Designing an antibody Fv against a DUF6140 family protein

The target is a DUF6140 family protein from Bacteroidales, or possibly one domain of it.

Target sequence (residues cited without a prefix): MALFKVSVIRSYRGPSVVIEPGMSVQVSQFQLIDPVCFNGGQSVQDAFMRIYGIDLKKAGLLNVAYLRSERIG

Starting Fv (heavy chain H: and light chain L:, each numbered sequentially): VH: QVQLVESGPEMRKPGESLKISCKTSGYNFKFYFMAWVRQLPGKGLQWMGIIYPEEGDTRYHPSVQGHVTMSTDSSLTTAYLQWSSLKASDTGIYYCARDYNTFSYSSRIESWGQGTLVTVSS VL: DIQLTQSPDSLAVSLGERATINCKSSQSVYSSEYNLNLLAWYQHKSGQPPKLLFFWDNIRYSGVSDRFSGSGSGTDFTLTIDNLQAEDVALYYCQHGLTTPSNFGQGTKLEIK

Predicted complex (target, then binder):
Amino acid sequence: MALFKVSVIRSYRGPSVVIEPGMSVQVSQFQLIDPVCFNGGQSVQDAFMRIYGIDLKKAGLLNVAYLRSERIG
Amino acid sequence: QVQLVESGPEMRKPGESLKISCKTSGYNFKFYFMAWVRQLPGKGLQWMGIIYPEEGDTRYHPSVQGHVTMSTDSSLTTAYLQWSSLKASDTGIYYCARDYNTFSYSSRIESWGQGTLVTVSS
Amino acid sequence: DIQLTQSPDSLAVSLGERATINCKSSQSVYSSEYNLNLLAWYQHKSGQPPKLLFFWDNIRYSGVSDRFSGSGSGTDFTLTIDNLQAEDVALYYCQHGLTTPSNFGQGTKLEIK
Repeated sequence: MALFKVSVIRSYRGPSVVIEPGMSVQVSQFQLIDPVCFNGGQSVQDAFMRIYGIDLKKAGLLNVAYLRSERIG
Repeated sequence: QVQLVESGPEMRKPGESLKISCKTSGYNFKFYFMAWVRQLPGKGLQWMGIIYPEEGDTRYHPSVQGHVTMSTDSSLTTAYLQWSSLKASDTGIYYCARDYNTFSYSSRIESWGQGTLVTVSS
Repeated sequence: DIQLTQSPDSLAVSLGERATINCKSSQSVYSSEYNLNLLAWYQHKSGQPPKLLFFWDNIRYSGVSDRFSGSGSGTDFTLTIDNLQAEDVALYYCQHGLTTPSNFGQGTKLEIK
């Protein structure tokens, strides 16, 4: 089981969503694939919704232009 | 911040051995592939191969397979590139490079060493 | 193995004008695992290590000027530099990450005209 820290690397300020560098979540998965790309990024989507109340997918932000993954475990 | 610091310039004669190093800091060394990329005189960048420190898994470009050896020492967070018998055609600049991905091949290289000049001449 | 061919091998462009560099792969660099084209662009200035410009599906890397743009998919990719500045004089390379060997293109030398 690998543990990833997924961090915002680019700010976005839209009508219903604001993200800034420094925001991050942790997700676990068995696959050594970027969590933002794996399974449509669902684990990252769920974690941002749980921690920040942000629907990244609806805002068009669930992608590697805004999010960087780092394996930490 | 991620840092890759390579060993200094080397001068050798053909047939001699050499081992150059890439000392890393600022990330979990064993979780990321380390690539080696060279630039020979008058040539472009050439991908030489990758090593995955956790398992020691290596892939070499066919043009260097059997001529160079890549290795790591995880306790020193250091990658190595070595030749048992240098050729004059090995003269060039050698970069270590950390790929972004923990599984993928060299497709997004965000961090580079400063380069090691290797000069092989009689 | 996937080969990358850049065109032109060299070009000279006047300050303030547009430079265009093409990269063609011998087969698609699209990854079904990532759902992205695994192609990157690098700038290599004399005396410095290479610097990442663009990665996967033409995403600009952090800190890269908006004068640079990347486009293309599959087998055909383009790097465009608008309003050319003196500091843009360098060698430029595409690289794929779909398989090993993860070859670079042969490079394109950009000079001021």

All structures here are computed, and so is every judgment that a change strengthens, weakens or preserves binding; nothing was measured.

What's the verdict on Y to F at position H:32 together with I to Y at position L:59? Unfavourable, with weaker predicted binding, so the starting design stays. H:Y32 hydrogen-bonds to the backbone of R71, and L:I59 rests against V64 and A65. Phenylalanine lacks the hydroxyl for that bond, and tyrosine may be too bulky for the small hydrophobic patch. The variant cannot be placed reliably on the target, so both explanations are inferences.

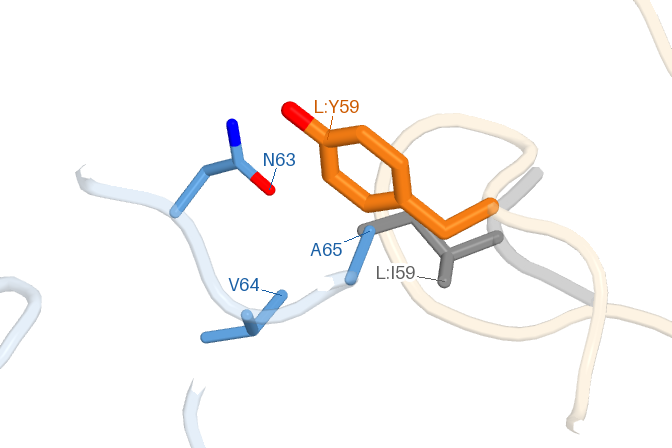
I to Y at position L:59 near N63, V64 and A65, with the old side chain gray, the new one orange and target residues blue. The close-ups each come from a single predicted structure, whose polar contacts are dashed; some don't hold up in repeat predictions, and the text doesn't count them.

Do Y to K at position H:32 and R to F at position H:98 make the binder less effective? No, it is predicted to be about equally effective, and neither is kept. H:K32 trades the bond to R71 for a salt bridge with E70. H:F98 removes a positive charge near R68 but makes no lasting contact itself. Elsewhere, L:Y34 reaches D34 and L:R60 reaches R10, while H:Y100 loses its hydrogen bonds to D34 and S69, and L:F55 leaves V64. Gains and losses seem to cancel.

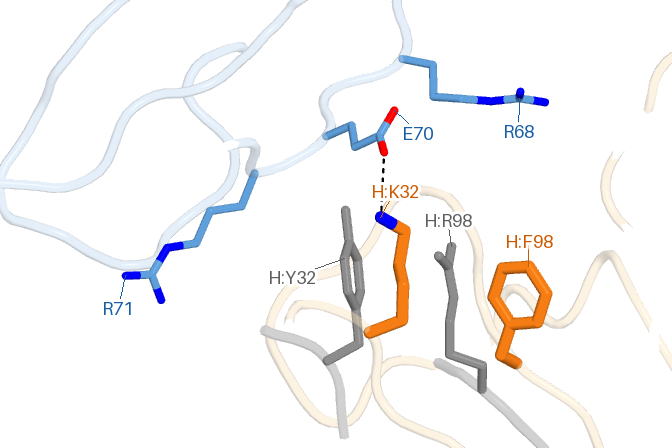
Y to K at position H:32 and R to F at position H:98, with R68, E70 and R71.

Is the variant with E to R at position L:33 and W to L at position L:56 an improvement or a regression? A predicted regression, and it is dropped. Arginine lies against I33 as glutamate did, and leucine meets V64, which tryptophan only grazed. However, H:T102 loses R71 and L:F55 loses V64. These more distant losses may outweigh the local gain.

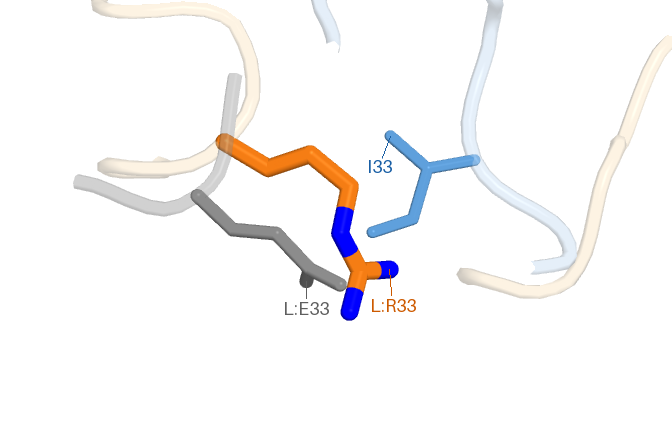
E to R at position L:33, with I33.

Do R to Y at position H:108 and E to K at position H:110 cost us any binding? Yes, the predicted loss is large, and both are discarded. Both original residues sit near R68, where H:R108 brings a like charge and H:E110 forms a salt bridge. No dependable structure emerges for the variant, but lysine would turn that attraction into repulsion, making it the likelier culprit.

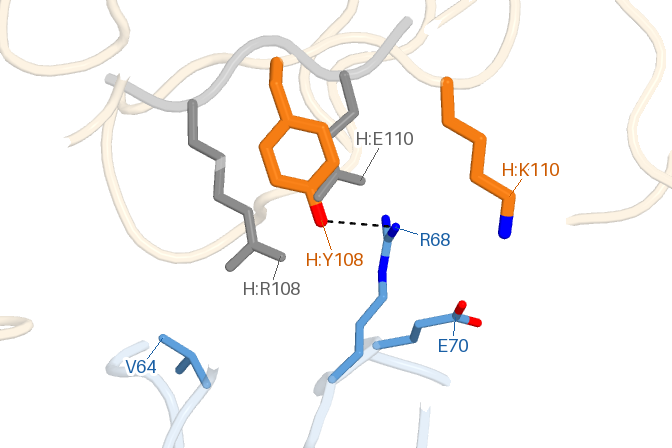
R to Y at position H:108 and E to K at position H:110, with V64, R68 and E70.

Is binding lower or higher after F to S at position H:31 and Y to F at position L:34? Much lower, by prediction, so the starting design stands. H:F31 covers R71, I72 and G73 at the end of a target strand, while L:Y34 touches I33 and C37. The variant's placement is uncertain. Serine gives up a whole aromatic ring, which plausibly matters more than the lost hydroxyl, though the pair cannot be separated.

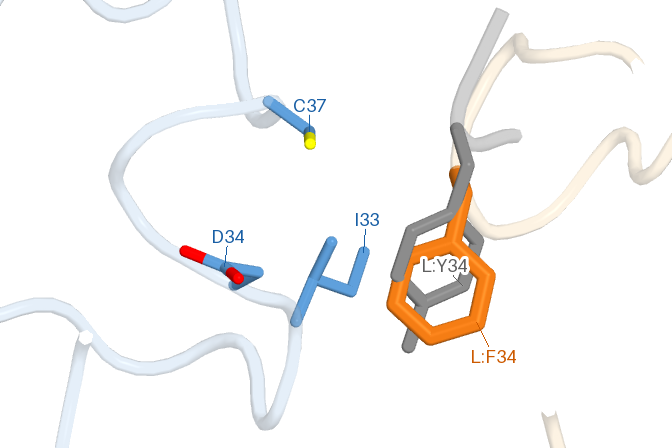
Y to F at position L:34, with I33, D34 and C37.

How do Y to D at position H:100 and R to Q at position H:108 fare? Very unfavourably: predicted binding is far weaker, and they are set aside. H:Y100, in the third heavy-chain loop (CDR-H3), lies along R68 and S69 and hydrogen-bonds to D34 and the S69 backbone. The model finds no convincing fit for the variant. Aspartate would remove the ring and bring negative charge toward D34, which could overwhelm any relief from losing the arginine near R68.

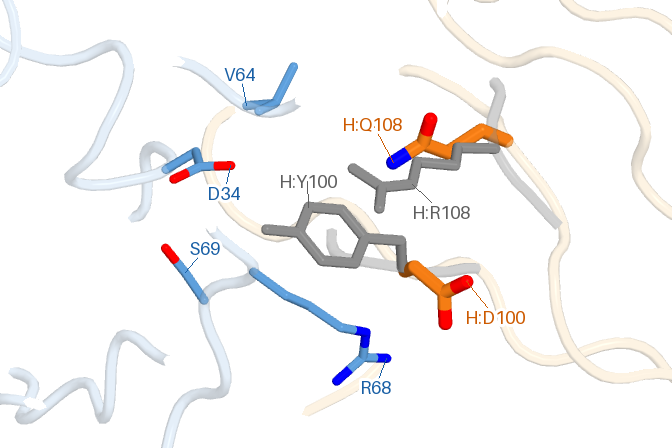
Y to D at position H:100 and R to Q at position H:108, laid onto the earlier design's pose, with D34, V64, R68 and S69.

Do T to Q at position H:102 and R to A at position H:108 render the binder less effective? No, it is predicted to be more effective, and this becomes the best design so far. Threonine leaned on R71, whereas the longer glutamine lies against E70 and hydrogen-bonds to the R71 backbone. Alanine makes no steady contact but removes a positive charge near R68. Either could help.

The binder also shifts. H:Y32 switches its hydrogen bond from R71 to E70, and H:Y52 loses its bond to R71. H:Y100 gives up D34 and bonds to R68 through its own backbone, while H:F103 reaches F4.

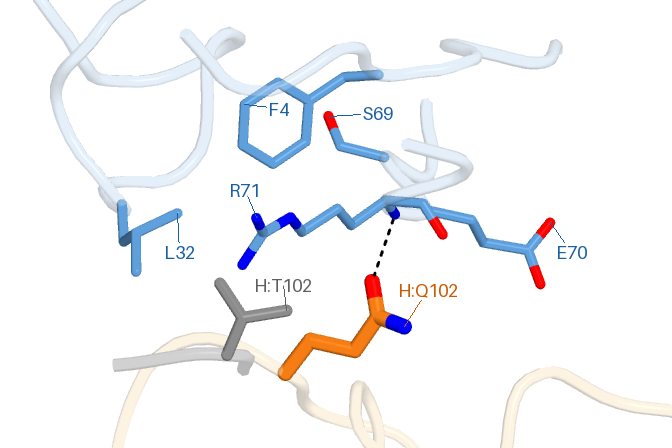
T to Q at position H:102, with F4, L32, S69, E70 and R71.

Against that design, are F to W at position H:31 and Y to D at position H:52 an improvement or a regression? A large predicted regression, so neither is retained. H:F31 still covers R71 through G73, and H:Y52 now only brushes R71. Aspartate might seem a good partner for that arginine, but the variant yields no trustworthy arrangement to show it. The larger tryptophan may fit poorly, or the added charge may be unwelcome.

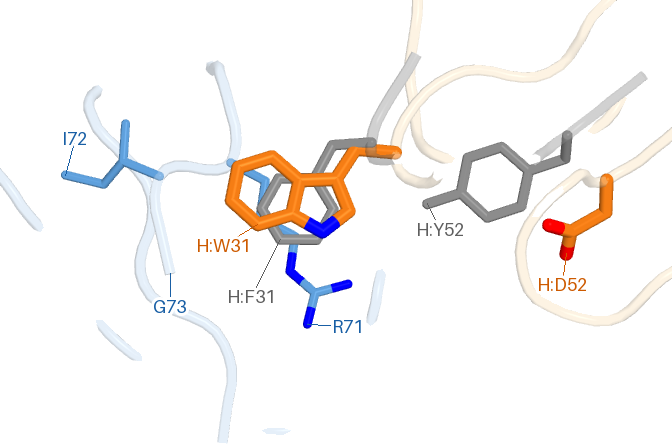
F to W at position H:31 and Y to D at position H:52, with R71, I72 and G73.

Is there a cost to Q to S at position H:102 with E to S at position L:33? No, binding is predicted to gain, and both carry forward. H:S102 keeps the hydrogen bond to the R71 backbone but loses E70, and H:F103 slips off P35. Position L:33 skims C37 both before and after. These contacts don't explain the gain.

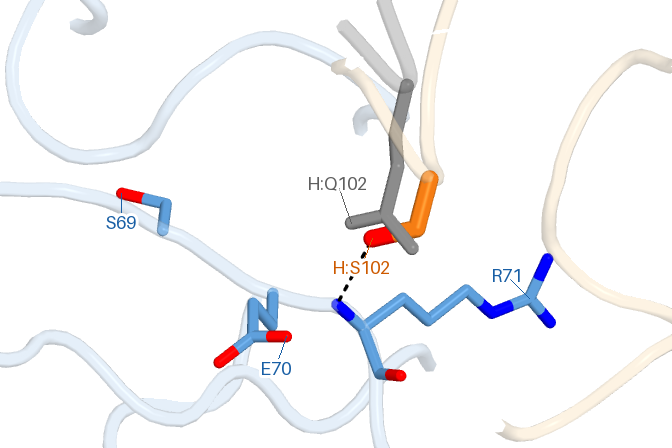
Q to S at position H:102, with S69, E70 and R71.

Is binding lower or higher after D to N at position H:99 and S to Q at position H:102? Higher, the prediction says, giving a new best design so far. Neither residue at H:99 holds a target contact. The restored glutamine regains E70 and keeps its bond to R71. H:E54 gains a salt bridge with R71 and H:F103 picks up L32 and P35, though L:I59 leaves V64. Since exchanges in both directions at H:102 accompany gains, the partner substitutions may matter more than the choice between serine and glutamine.

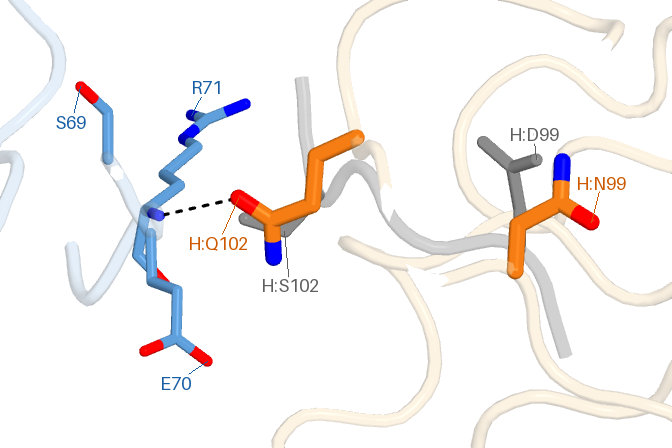
S to Q at position H:102 and D to N at position H:99, with S69, E70 and R71.

What's the verdict on F to W at position H:31 combined with F to Y at position H:103? Strongly unfavourable for predicted binding, and both are rejected. Tryptophan touches the same residues as H:F31. H:F103 nestles among F4, L32, I33, D34, P35 and S69; tyrosine hydrogen-bonds to the S69 backbone but loses L32 and P35. A hydroxyl may suit this largely hydrophobic site poorly. Still, both variants carrying H:W31 do badly, so tryptophan could be responsible.

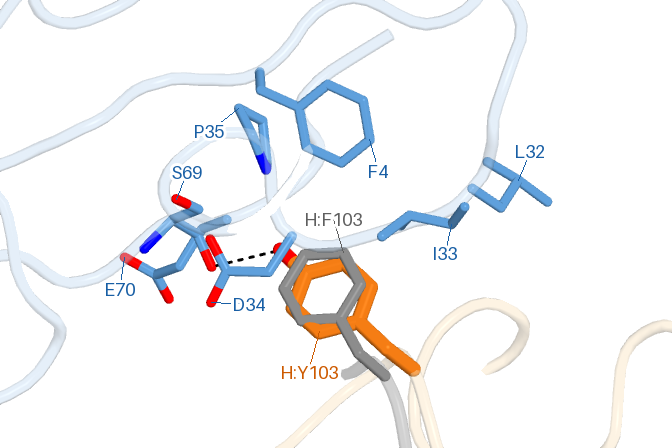
F to Y at position H:103, with F4, L32, I33, D34, P35, S69 and E70.

Do Y to D at position H:100 and Y to A at position L:34 leave the binder less effective? Yes, far less in the prediction, and neither is adopted. H:Y100 lies against R68 and bonds to it through the backbone, while L:Y34 now touches C37 and V64. With no reliable model of the variant, the simplest inference is that removing both rings strips away too much contact surface.

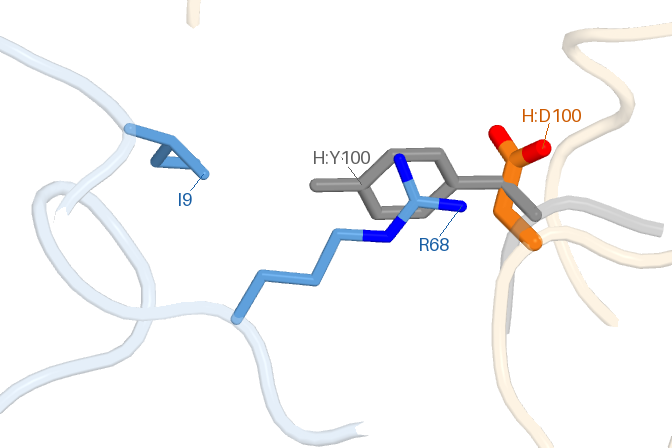
Y to D at position H:100, with I9 and R68.

Are Y to E at position H:32 and Y to Q at position H:100 an improvement or a regression? A steep predicted regression, leaving the best design so far unchanged. Glutamate would put a negative charge beside E70, where tyrosine forms a hydrogen bond, and glutamine lacks the flat ring that lies against R68. Either could hurt, but the variant's position is too uncertain to tell.

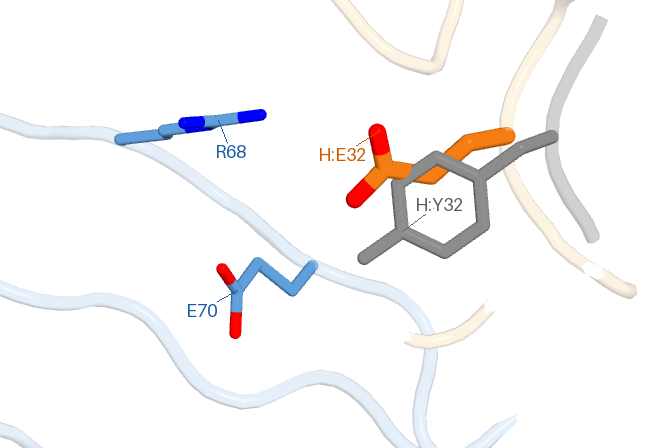
Y to E at position H:32, with R68 and E70.

Do N to D at position H:101 and L to M at position L:36 cost any binding? No, they bring a predicted gain and are both kept. Leucine touched A65, and the longer, flexible methionine reaches V64 as well. H:Q102 also settles against R71. Aspartate replaces an asparagine with no steady contact and sits near the like-charged D34, so the added packing is the more plausible benefit, although nothing isolates it.

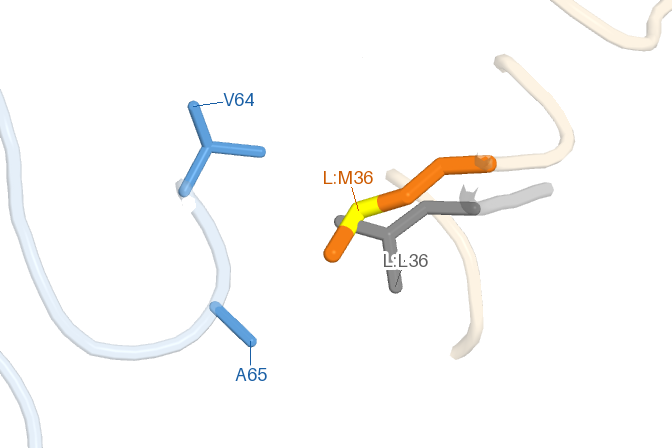
L to M at position L:36, with V64 and A65.

Is binding lower or higher after Y to N at position H:52 and D to A at position L:57? Higher, as computed, and both are carried forward. H:Y52 made only a glancing contact with R71, and asparagine makes no steady one. Position L:57 has no lasting target contact before or after. The contacts offer no explanation for this improvement.

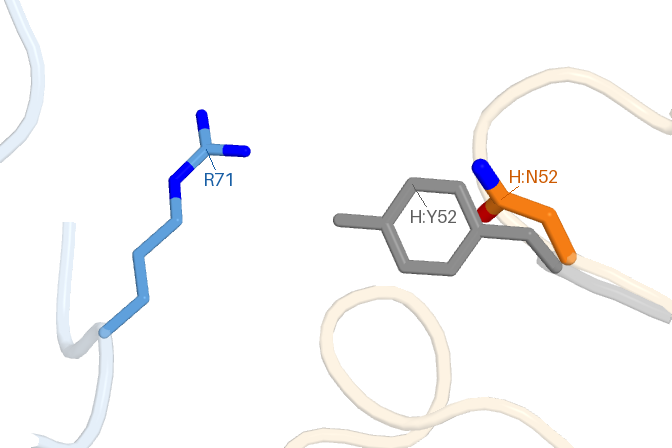
Y to N at position H:52, with R71.

That variant is the best overall, with a confidently modelled interface and far better predicted binding than the start. It carries H:N52, H:N99, H:D101, H:Q102, H:A108, L:S33, L:M36 and L:A57.

Final sequence: VH: QVQLVESGPEMRKPGESLKISCKTSGYNFKFYFMAWVRQLPGKGLQWMGIINPEEGDTRYHPSVQGHVTMSTDSSLTTAYLQWSSLKASDTGIYYCARNYDQFSYSSAIESWGQGTLVTVSS VL: DIQLTQSPDSLAVSLGERATINCKSSQSVYSSSYNMNLLAWYQHKSGQPPKLLFFWANIRYSGVSDRFSGSGSGTDFTLTIDNLQAEDVALYYCQHGLTTPSNFGQGTKLEIK

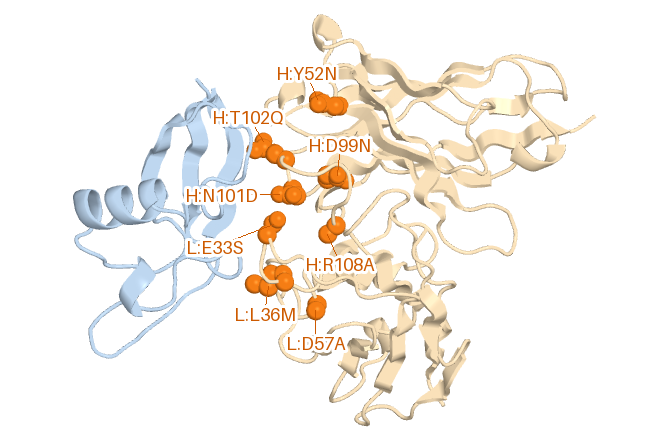
The whole final complex, with the target pale blue, the binder pale orange and side chains that differ from the start as orange spheres.

What does this target want from a binder? The predictions favor a heavy chain that follows the strand from R68 to G73. That means phenylalanine at H:31 over the strand's end, a hydrogen-bond donor at H:32 for E70, tyrosine at H:100 against R68, and glutamine or serine at H:102 to bond with the R71 backbone. Glutamates at H:54 and H:110 pair with R71 and R68, and a small neutral residue suits H:108. Phenylalanine at H:103 fills the site around F4, L32 and P35. On the light chain, the favored design covers V64 and A65 with the aromatic and hydrophobic side chains of L:Y34, L:M36, L:W56 and L:I59.

The predictions disfavor variants that remove the rings at H:31 or H:100, enlarge those at H:31 or H:103, put an acid at H:32, or reverse the charge at H:110. Like charges are not always ruinous, since H:R98 remains near R68 and H:D101 near D34. Because substitutions were tried in pairs, these preferences for individual positions remain inferences.